# Designing an antibody Fv against a Pseudomonas DUF2635 domain-containing protein

The target is a DUF2635 domain-containing protein from Pseudomonas: MRIYPSPGLLVRDPVKRDFLPELGREVPDGDIYWSRQLNSNDVTLDPPAPEASVPAKVEKTKAIEGSDRQ

The starting Fv, numbered sequentially along each chain, is: VH: QVQLVQSGPEVKKPGASVKVSCKASGYIVSENVSSWVRQAPGQGLEWLGWIYSGYGMINYAQKFQGRVTMTTDTSTSTASMELRSLRSDDTAVYYCARVILIDRPFSGSLVLGGLDPWGQGTLVTVSS VL: DIQMTQSPVSLSASVGDRVTITCRASQSVRSLLNWYQQKPGRAPKLLIYYASNLLTGGPSRFSGRGSETEFSLTISSLQPEDFATYYCQQTGSSPWTFGQGTKLEIK

This is the structural model for those sequences.
């Protein structure tokens, strides 16, 4: 299943030791941790609105900024 | 104590770029979220974005996407914001601030809370 | 974008008065709403975060209430140092947005 952070939250991923990206992440169906986050509404199955999703390529933006490849 | 001190005022021409720096003391800049907000003369507050550099996370307001770059330098304890392709309506006081992260019990998430503290502000004037 | 609408835009009051300022969101922001005080020529100061939490060390005469789309800031007994402009701000959606401000003036 693909999950997304609920707006206004930084949602921890305990396996990757990072935060769930705005454009979401594929996780195993039936995962106990992610099922708990769904039940608490900390994550959602609903993708972000199209305008909100444009700035969410943070990892690519950081890689470009970290490489100083302007 | 926790404090943010910003770089001095800037005067720029349209089409130029400006970089405002914000030195943090009392906390590690890469382990915290920094946000930038501006206020045009006599106007309200406008958010530009936030950066959480320890996790490679950045969120820019869509209005500034493509014109703004936010960075941090942990060795100098500095957050920076660069705004490119300046126009006269970019004339404003630019503030850096720390985002309060609210850790909720029994939750796997942090709430992005209010802005505290704020830097003293940096006036950027864009005129021909 | 979520629009934040403050009421009133300006307000005249006397020292000792009870003052309430409201903030309305165009969509639910749950409890992700903050209140700031700003005096002329100075940076804003956080008063209330997460709708109702007074910042540690802040004056107890300030309180925040509300959730979803309707919020209020109350000053129980106005002091001379409280004459300022007040802003609400939501962090429940990008872009983060501020109300237009409420200017509180001495009567």
């Amino acid at each position: 299943m693909r999950i997304y952070p609920s707006p206004g939250l930084l949602v921890r991923d305990p396996v990757k030791r990072d935060f769930l990206p705005e454009l979401g992440r594929e996780v195993p169906d039936g995962d106990i941790y992610w099922s708990r986050q769904l039940n608490s509404n900390d994550v959602t199955l609903d993708p972000p609105a199209p305008e909100a999703s444009v700035p969410a390529k943070v990892e690519k933006t950081k890689a470009i900024e970290g490489s100083d490849r302007q | 104590q926790v404090q943010l001190v910003q770089s001095g005022p800037e005067v720029k021409k349209p089409g130029a770029s400006v970089k405002v720096s914000c030195k943090a003391s009392g906390y590690i800049v890469s382990e915290n979220v920094s946000s930038w907000v501006r206020q045009a003369p006599g106007q309200g507050l406008e958010w530009l974005g936030w950066i959480y550099s320890g996790y490679g996370m950045i969120n820019y307001a869509q209005k500034f996407q493509g014109r703004v770059t936010m960075t941090t330098d942990t060795s100098t304890s500095t957050a920076s914001m660069e705004l490119r392709s300046l126009r006269s309506d970019d004339t404003a006081v630019y503030y850096c601030a720390r985002v309060i992260l609210i850790d909720r019990p029994f939750s796997g998430s942090l709430v992005l809370g209010g802005l505290d503290p704020w830097g003293q502000g940096t006036l950027v004037t864009v005129s021909s | 974008d979520i629009q934040m609408t403050q009421s009133p835009v300006s307000l005249s009051a006397s020292v000792g008065d009870r003052v309430t300022i409201t903030c309305r969101a165009s969509q639910s922001v749950r409890s992700l709403l903050n209140w700031y005080q700003q005096k002329p020529g100075r940076a804003p100061k956080l008063l209330i975060y997460y709708a109702s939490n007074l910042l540690t060390g802040g004056p107890s005469r300030f309180s925040g209430r509300g959730s979803e789309t309707e919020f209020s800031l109350t000053i129980s007994s106005l002091q001379p140092e409280d004459f300022a402009t007040y802003y609400c701000q939501q962090t429940g959606s990008s872009p983060w947005t501020f109300g237009q401000g409420t200017k509180l003036e001495i009567k």

All structures and binding effects described here come from computer predictions, not laboratory measurements.

## Facing the target's strand and helix

The first trial changes heavy-chain Y to F at position 55, in CDR-H2, where the tyrosine rests against target D18 and F19. Does this push predicted affinity up or down? Neither, it seems. Phenylalanine keeps both contacts, suggesting that the hydroxyl adds little. The starting design stays.

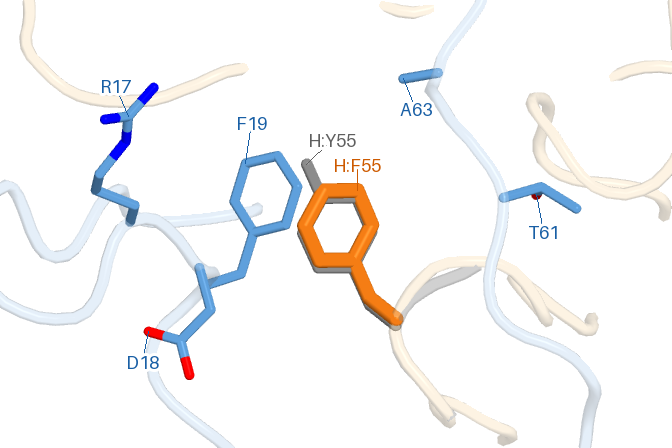
Heavy-chain Y to F at position 55 near target R17, D18 and F19, with the old side chain gray, the new one orange and target residues blue. The close-ups each come from a single predicted structure, whose polar contacts are dashed; only those that persist from model to model count as bonds in the text.

Heavy-chain G108, in CDR-H3, forms a backbone hydrogen bond with target R12. Suppose we change G to T at position 108. Would the Fv be a poorer binder in the model? No, a better one. Threonine still bonds to R12 and adds a hydrogen bond to Y33 on the target's helix, which probably explains the gain. This becomes the best design so far.

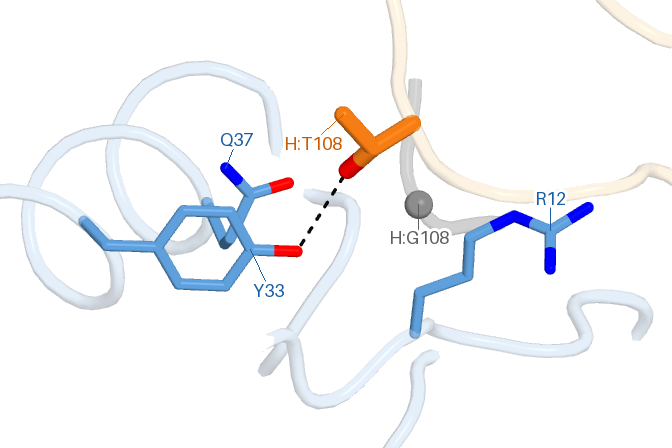
Heavy-chain G to T at position 108, with target R12, Y33 and Q37.

Imagine reverting heavy-chain T to G at position 108 while changing light-chain S to R at position 94, a CDR-L3 site with no steady target contact. How would predicted affinity compare? It is roughly unchanged. The Y33 bond disappears, but the arginine forms a salt bridge with target E22, perhaps offsetting the loss. Neither mutation is kept.

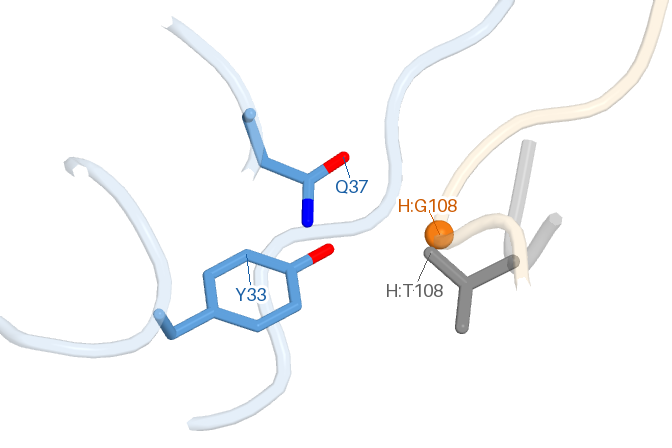
Heavy-chain T to G at position 108, with target Y33 and Q37.

## Around target L10, V11 and F19

Heavy-chain Y52 lies against target L10 and F19, while heavy-chain S109 touches target V11 and hydrogen-bonds to D42. Would Y to I at position 52, with S to E at position 109, help or hurt the modelled interaction? They hurt badly and are dropped. The pose is too uncertain to read contacts from. Losing a ring or placing an acid near D42 could each be responsible.

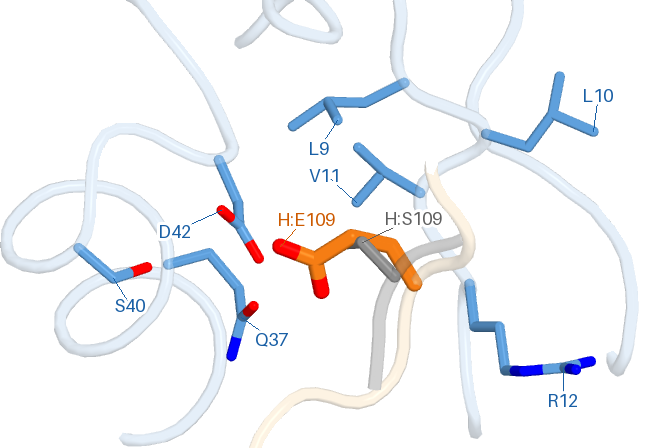
Heavy-chain S to E at position 109, with target V11, R12 and D42.

Heavy-chain L110 pairs its backbone with target L10 and leans on F19. With L to F at position 110, would the Fv be expected to hold on more firmly? No, less firmly, so leucine stays. Phenylalanine retains both contacts and also reaches target R12, so the contacts do not explain the loss. The rigid ring may simply fit less well.

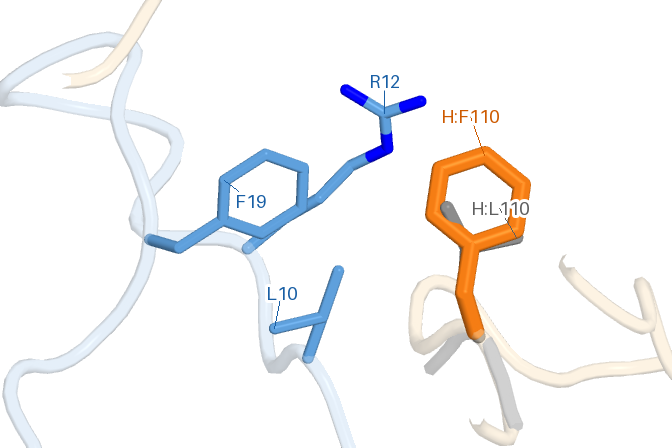
Heavy-chain L to F at position 110, with target L10, R12 and F19.

Heavy-chain Y55 and L110 both touch target F19. Is predicted binding gained or reduced with Y to N at position 55 and L to W at position 110? It is greatly reduced, and both are discarded. Asparagine leaves F19 and only grazes target D18. Tryptophan touches L10 and F19, but heavy-chain Y52 loses L10. The lost ring, the added bulk or both may disturb this hydrophobic cluster.

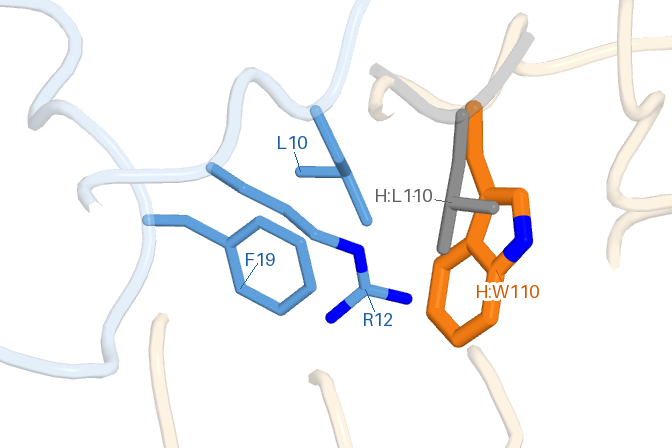
Heavy-chain L to W at position 110, with target L10, R12 and F19.

The next trial combines heavy-chain Y to F at position 52, beside target L10 and F19, with T to G at position 108, which bonds to target R12 and Y33. Does predicted affinity go up or down? Down, so neither is kept. Phenylalanine preserves the tyrosine's contacts, while glycine gives up Y33. The reversion alone could explain this, leaving the value of the Y52 hydroxyl unsettled.

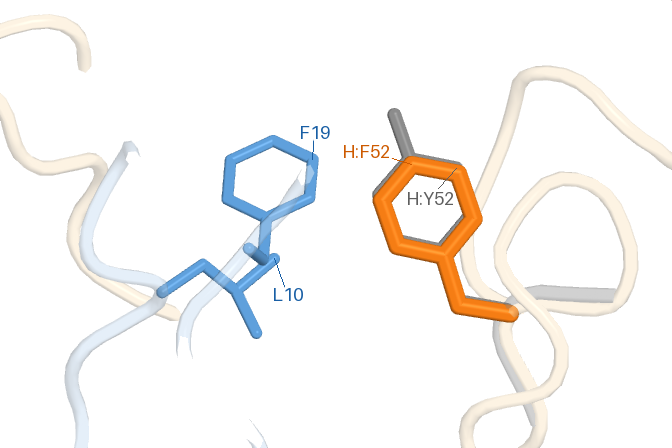
Heavy-chain Y to F at position 52, with target L10 and F19.

Suppose the only mutation is heavy-chain Y to G at position 52, removing the ring that meets target L10 and F19. Would the modelled Fv be a poorer binder? Yes, far poorer. Glycine makes no lasting contact. In the shifted pose, heavy-chain Y55 and L110 settle against L10 and heavy-chain N59 bonds to target E22, but these apparently cannot replace the ring. Tyrosine stays.

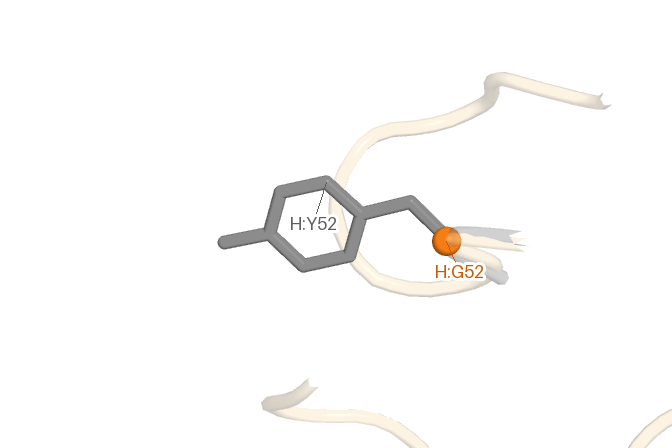
Heavy-chain Y to G at position 52.

Heavy-chain L110 covers target F19, and heavy-chain L112 covers target G8 and L10. Imagine L to N at position 110 together with L to M at position 112. How would predicted affinity compare? It is much lower, and both leucines stay. The backbone bonds survive and asparagine gains a hydrogen bond to target R12, but it abandons F19, while methionine no longer packs against G8. Lost nonpolar contact is a plausible cause, though either mutation could be responsible.

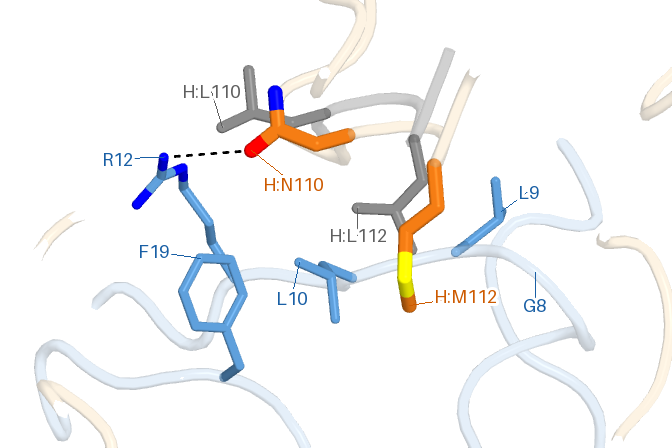
Heavy-chain L to N at position 110 and L to M at position 112, with target G8, L10, R12 and F19.

## Near target P7, Y33 and D42

Heavy-chain T108 bonds to target R12 and Y33, and light-chain G92 just brushes target P7. Would T to D at position 108, with G to A at position 92, help or hurt in the model? They hurt and are set aside. Aspartate keeps a backbone bond to R12 but touches Y33 without a hydrogen bond, and alanine only skims P7 and G8. Losing the Y33 bond may matter, though the alanine is not tested separately.

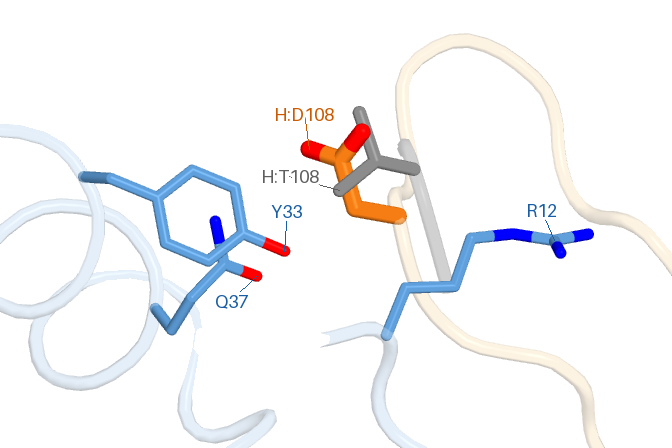
Heavy-chain T to D at position 108, with target R12, Y33 and Q37.

Light-chain R30, in CDR-L1, hydrogen-bonds to the backbone of target P7. With light-chain R to P at position 30, plus heavy-chain T to V at position 108, the partner of target R12 and Y33, would the predicted grip be firmer? No, far weaker, so neither is kept. Proline loses touch with the target, and valine, shaped like threonine but lacking its hydroxyl, merely grazes R12, Y33 and Q37. Lost hydrogen bonds at either site could account for this.

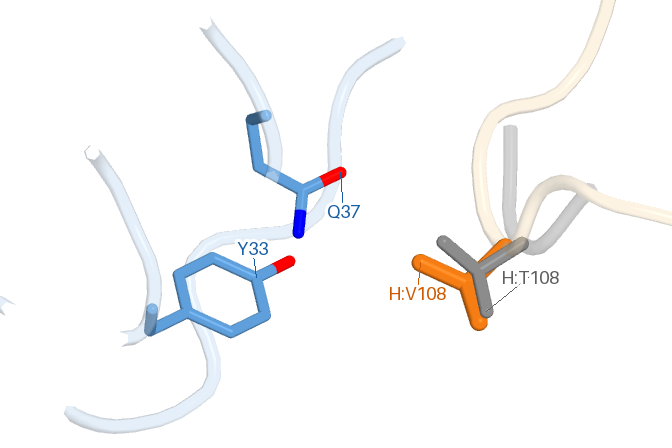
Heavy-chain T to V at position 108, with target Y33 and Q37.

Heavy-chain S107 hydrogen-bonds to target D42. Is computed binding gained or reduced with S to D at position 107? It is sharply reduced. The hydrogen bond gives way to negative charges side by side, which probably repel each other. Serine stays.

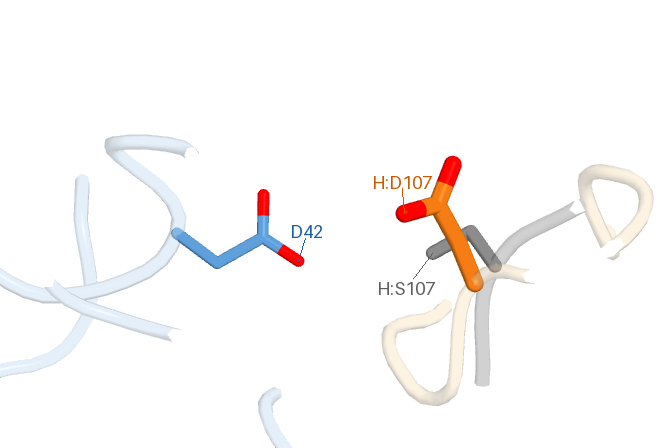
Heavy-chain S to D at position 107, with target D42.

Heavy-chain I58 makes a backbone hydrogen bond to the target's terminal Q70, and heavy-chain R104 forms a salt bridge with target D42. Do I to T at position 58 and R to K at position 104 push predicted affinity up or down? Up. Threonine has no steady target contact, while lysine keeps the salt bridge and also nestles against L9 and D42. That closer fit may be the reason, but neither mutation is tested alone. Both join the best design so far.

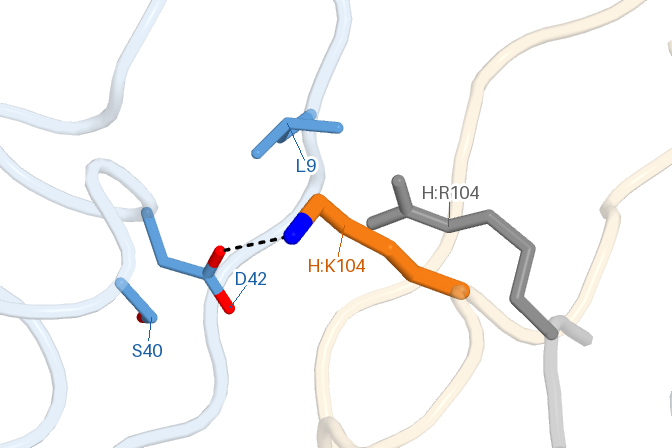
Heavy-chain R to K at position 104, with target L9, S40 and D42.

## Along target G8, L9 and L10

Heavy-chain V33, in CDR-H1, has no persistent target contact, while heavy-chain V111 rests on target L9. Suppose we change V to I at both positions 33 and 111. Would the Fv be a poorer binder in the model? No, about as good as before. Heavy-chain I33 only brushes target L10 and I111 keeps L9, so the extra carbons seem to add little. Both valines stay.

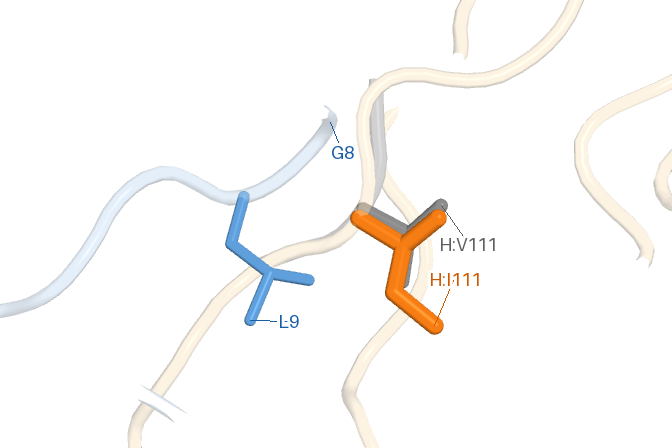
Heavy-chain V to I at position 111, with target G8 and L9.

Heavy-chain L112 lies against target G8 and L10, while light-chain framework residue Y49 makes no steady target contact. Imagine L to V at position 112 and Y to M at position 49. How would predicted affinity compare? It is similar, and neither is adopted. Valine keeps its backbone bond and packing with G8 but loses L10, and methionine stays clear of the target. Heavy-chain L101 now meets L10, perhaps compensating. Heavy-chain N59 gains a bond to target E22, while light-chain R30 touches P7 without its hydrogen bond.

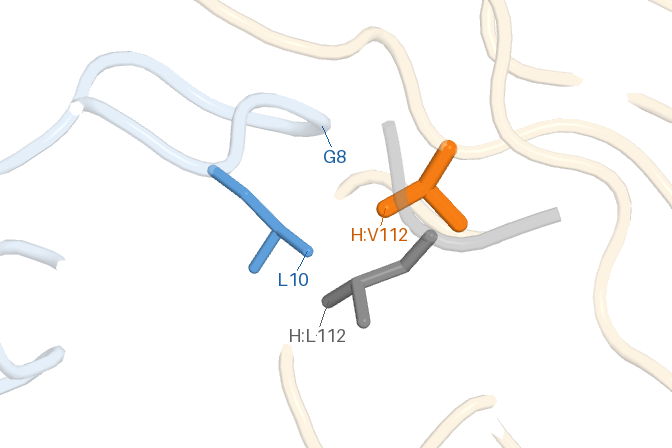
Heavy-chain L to V at position 112, with target G8 and L10.

Would heavy-chain V to I at position 111, beside target L9, help or hurt the modelled interaction on its own? Neither, really. Isoleucine makes the same contact, suggesting that either branched side chain serves. Valine is retained.

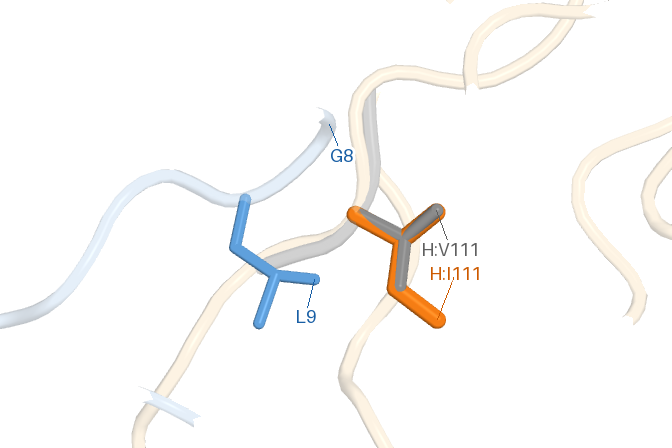
Heavy-chain V to I at position 111 as a single mutation, with target G8 and L9.

## What this target wants from a binder

The best design overall carries heavy-chain I to T at position 58, R to K at position 104 and G to T at position 108. It is predicted to bind far better than the starting Fv, with a confidently modelled interface.

Its sequence is: VH: QVQLVQSGPEVKKPGASVKVSCKASGYIVSENVSSWVRQAPGQGLEWLGWIYSGYGMTNYAQKFQGRVTMTTDTSTSTASMELRSLRSDDTAVYYCARVILIDKPFSTSLVLGGLDPWGQGTLVTVSS VL: DIQMTQSPVSLSASVGDRVTITCRASQSVRSLLNWYQQKPGRAPKLLIYYASNLLTGGPSRFSGRGSETEFSLTISSLQPEDFATYYCQQTGSSPWTFGQGTKLEIK

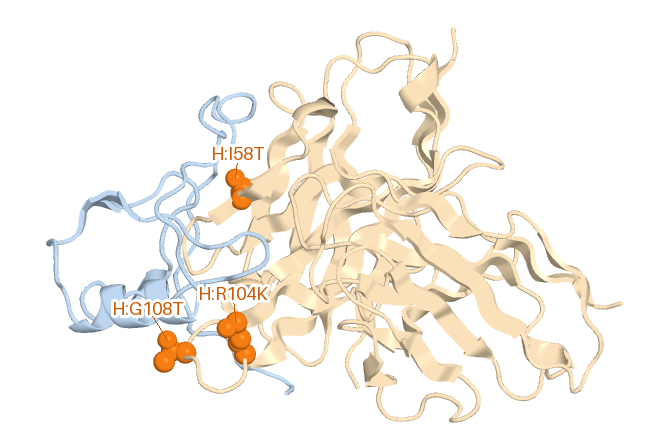
The final complex, with the target pale blue, the binder pale orange and side chains that differ from the start as orange spheres.

The predictions favor a CDR-H3 whose backbone, at positions 108, 110 and 112, hydrogen-bonds along the target loop at R12, L10 and G8. Around target L10 and F19, they favor nonpolar cover: an aromatic ring at heavy-chain position 52, tyrosine or phenylalanine at 55 and leucine at 110. Valine or isoleucine suits position 111, and 112 appears to tolerate valine as well as leucine.

The polar contacts they favor are heavy-chain T108 reaching target Y33, and heavy-chain K104, S107 and S109 offering a positive charge and small hydroxyls to target D42. Light-chain R30 adds a bond to target P7, though its importance is never isolated.

The predictions disfavor acids near target D42, stripping the ring from heavy-chain position 52 and putting an aromatic at 110. A polar residue at 110 also fares badly, though only alongside another mutation.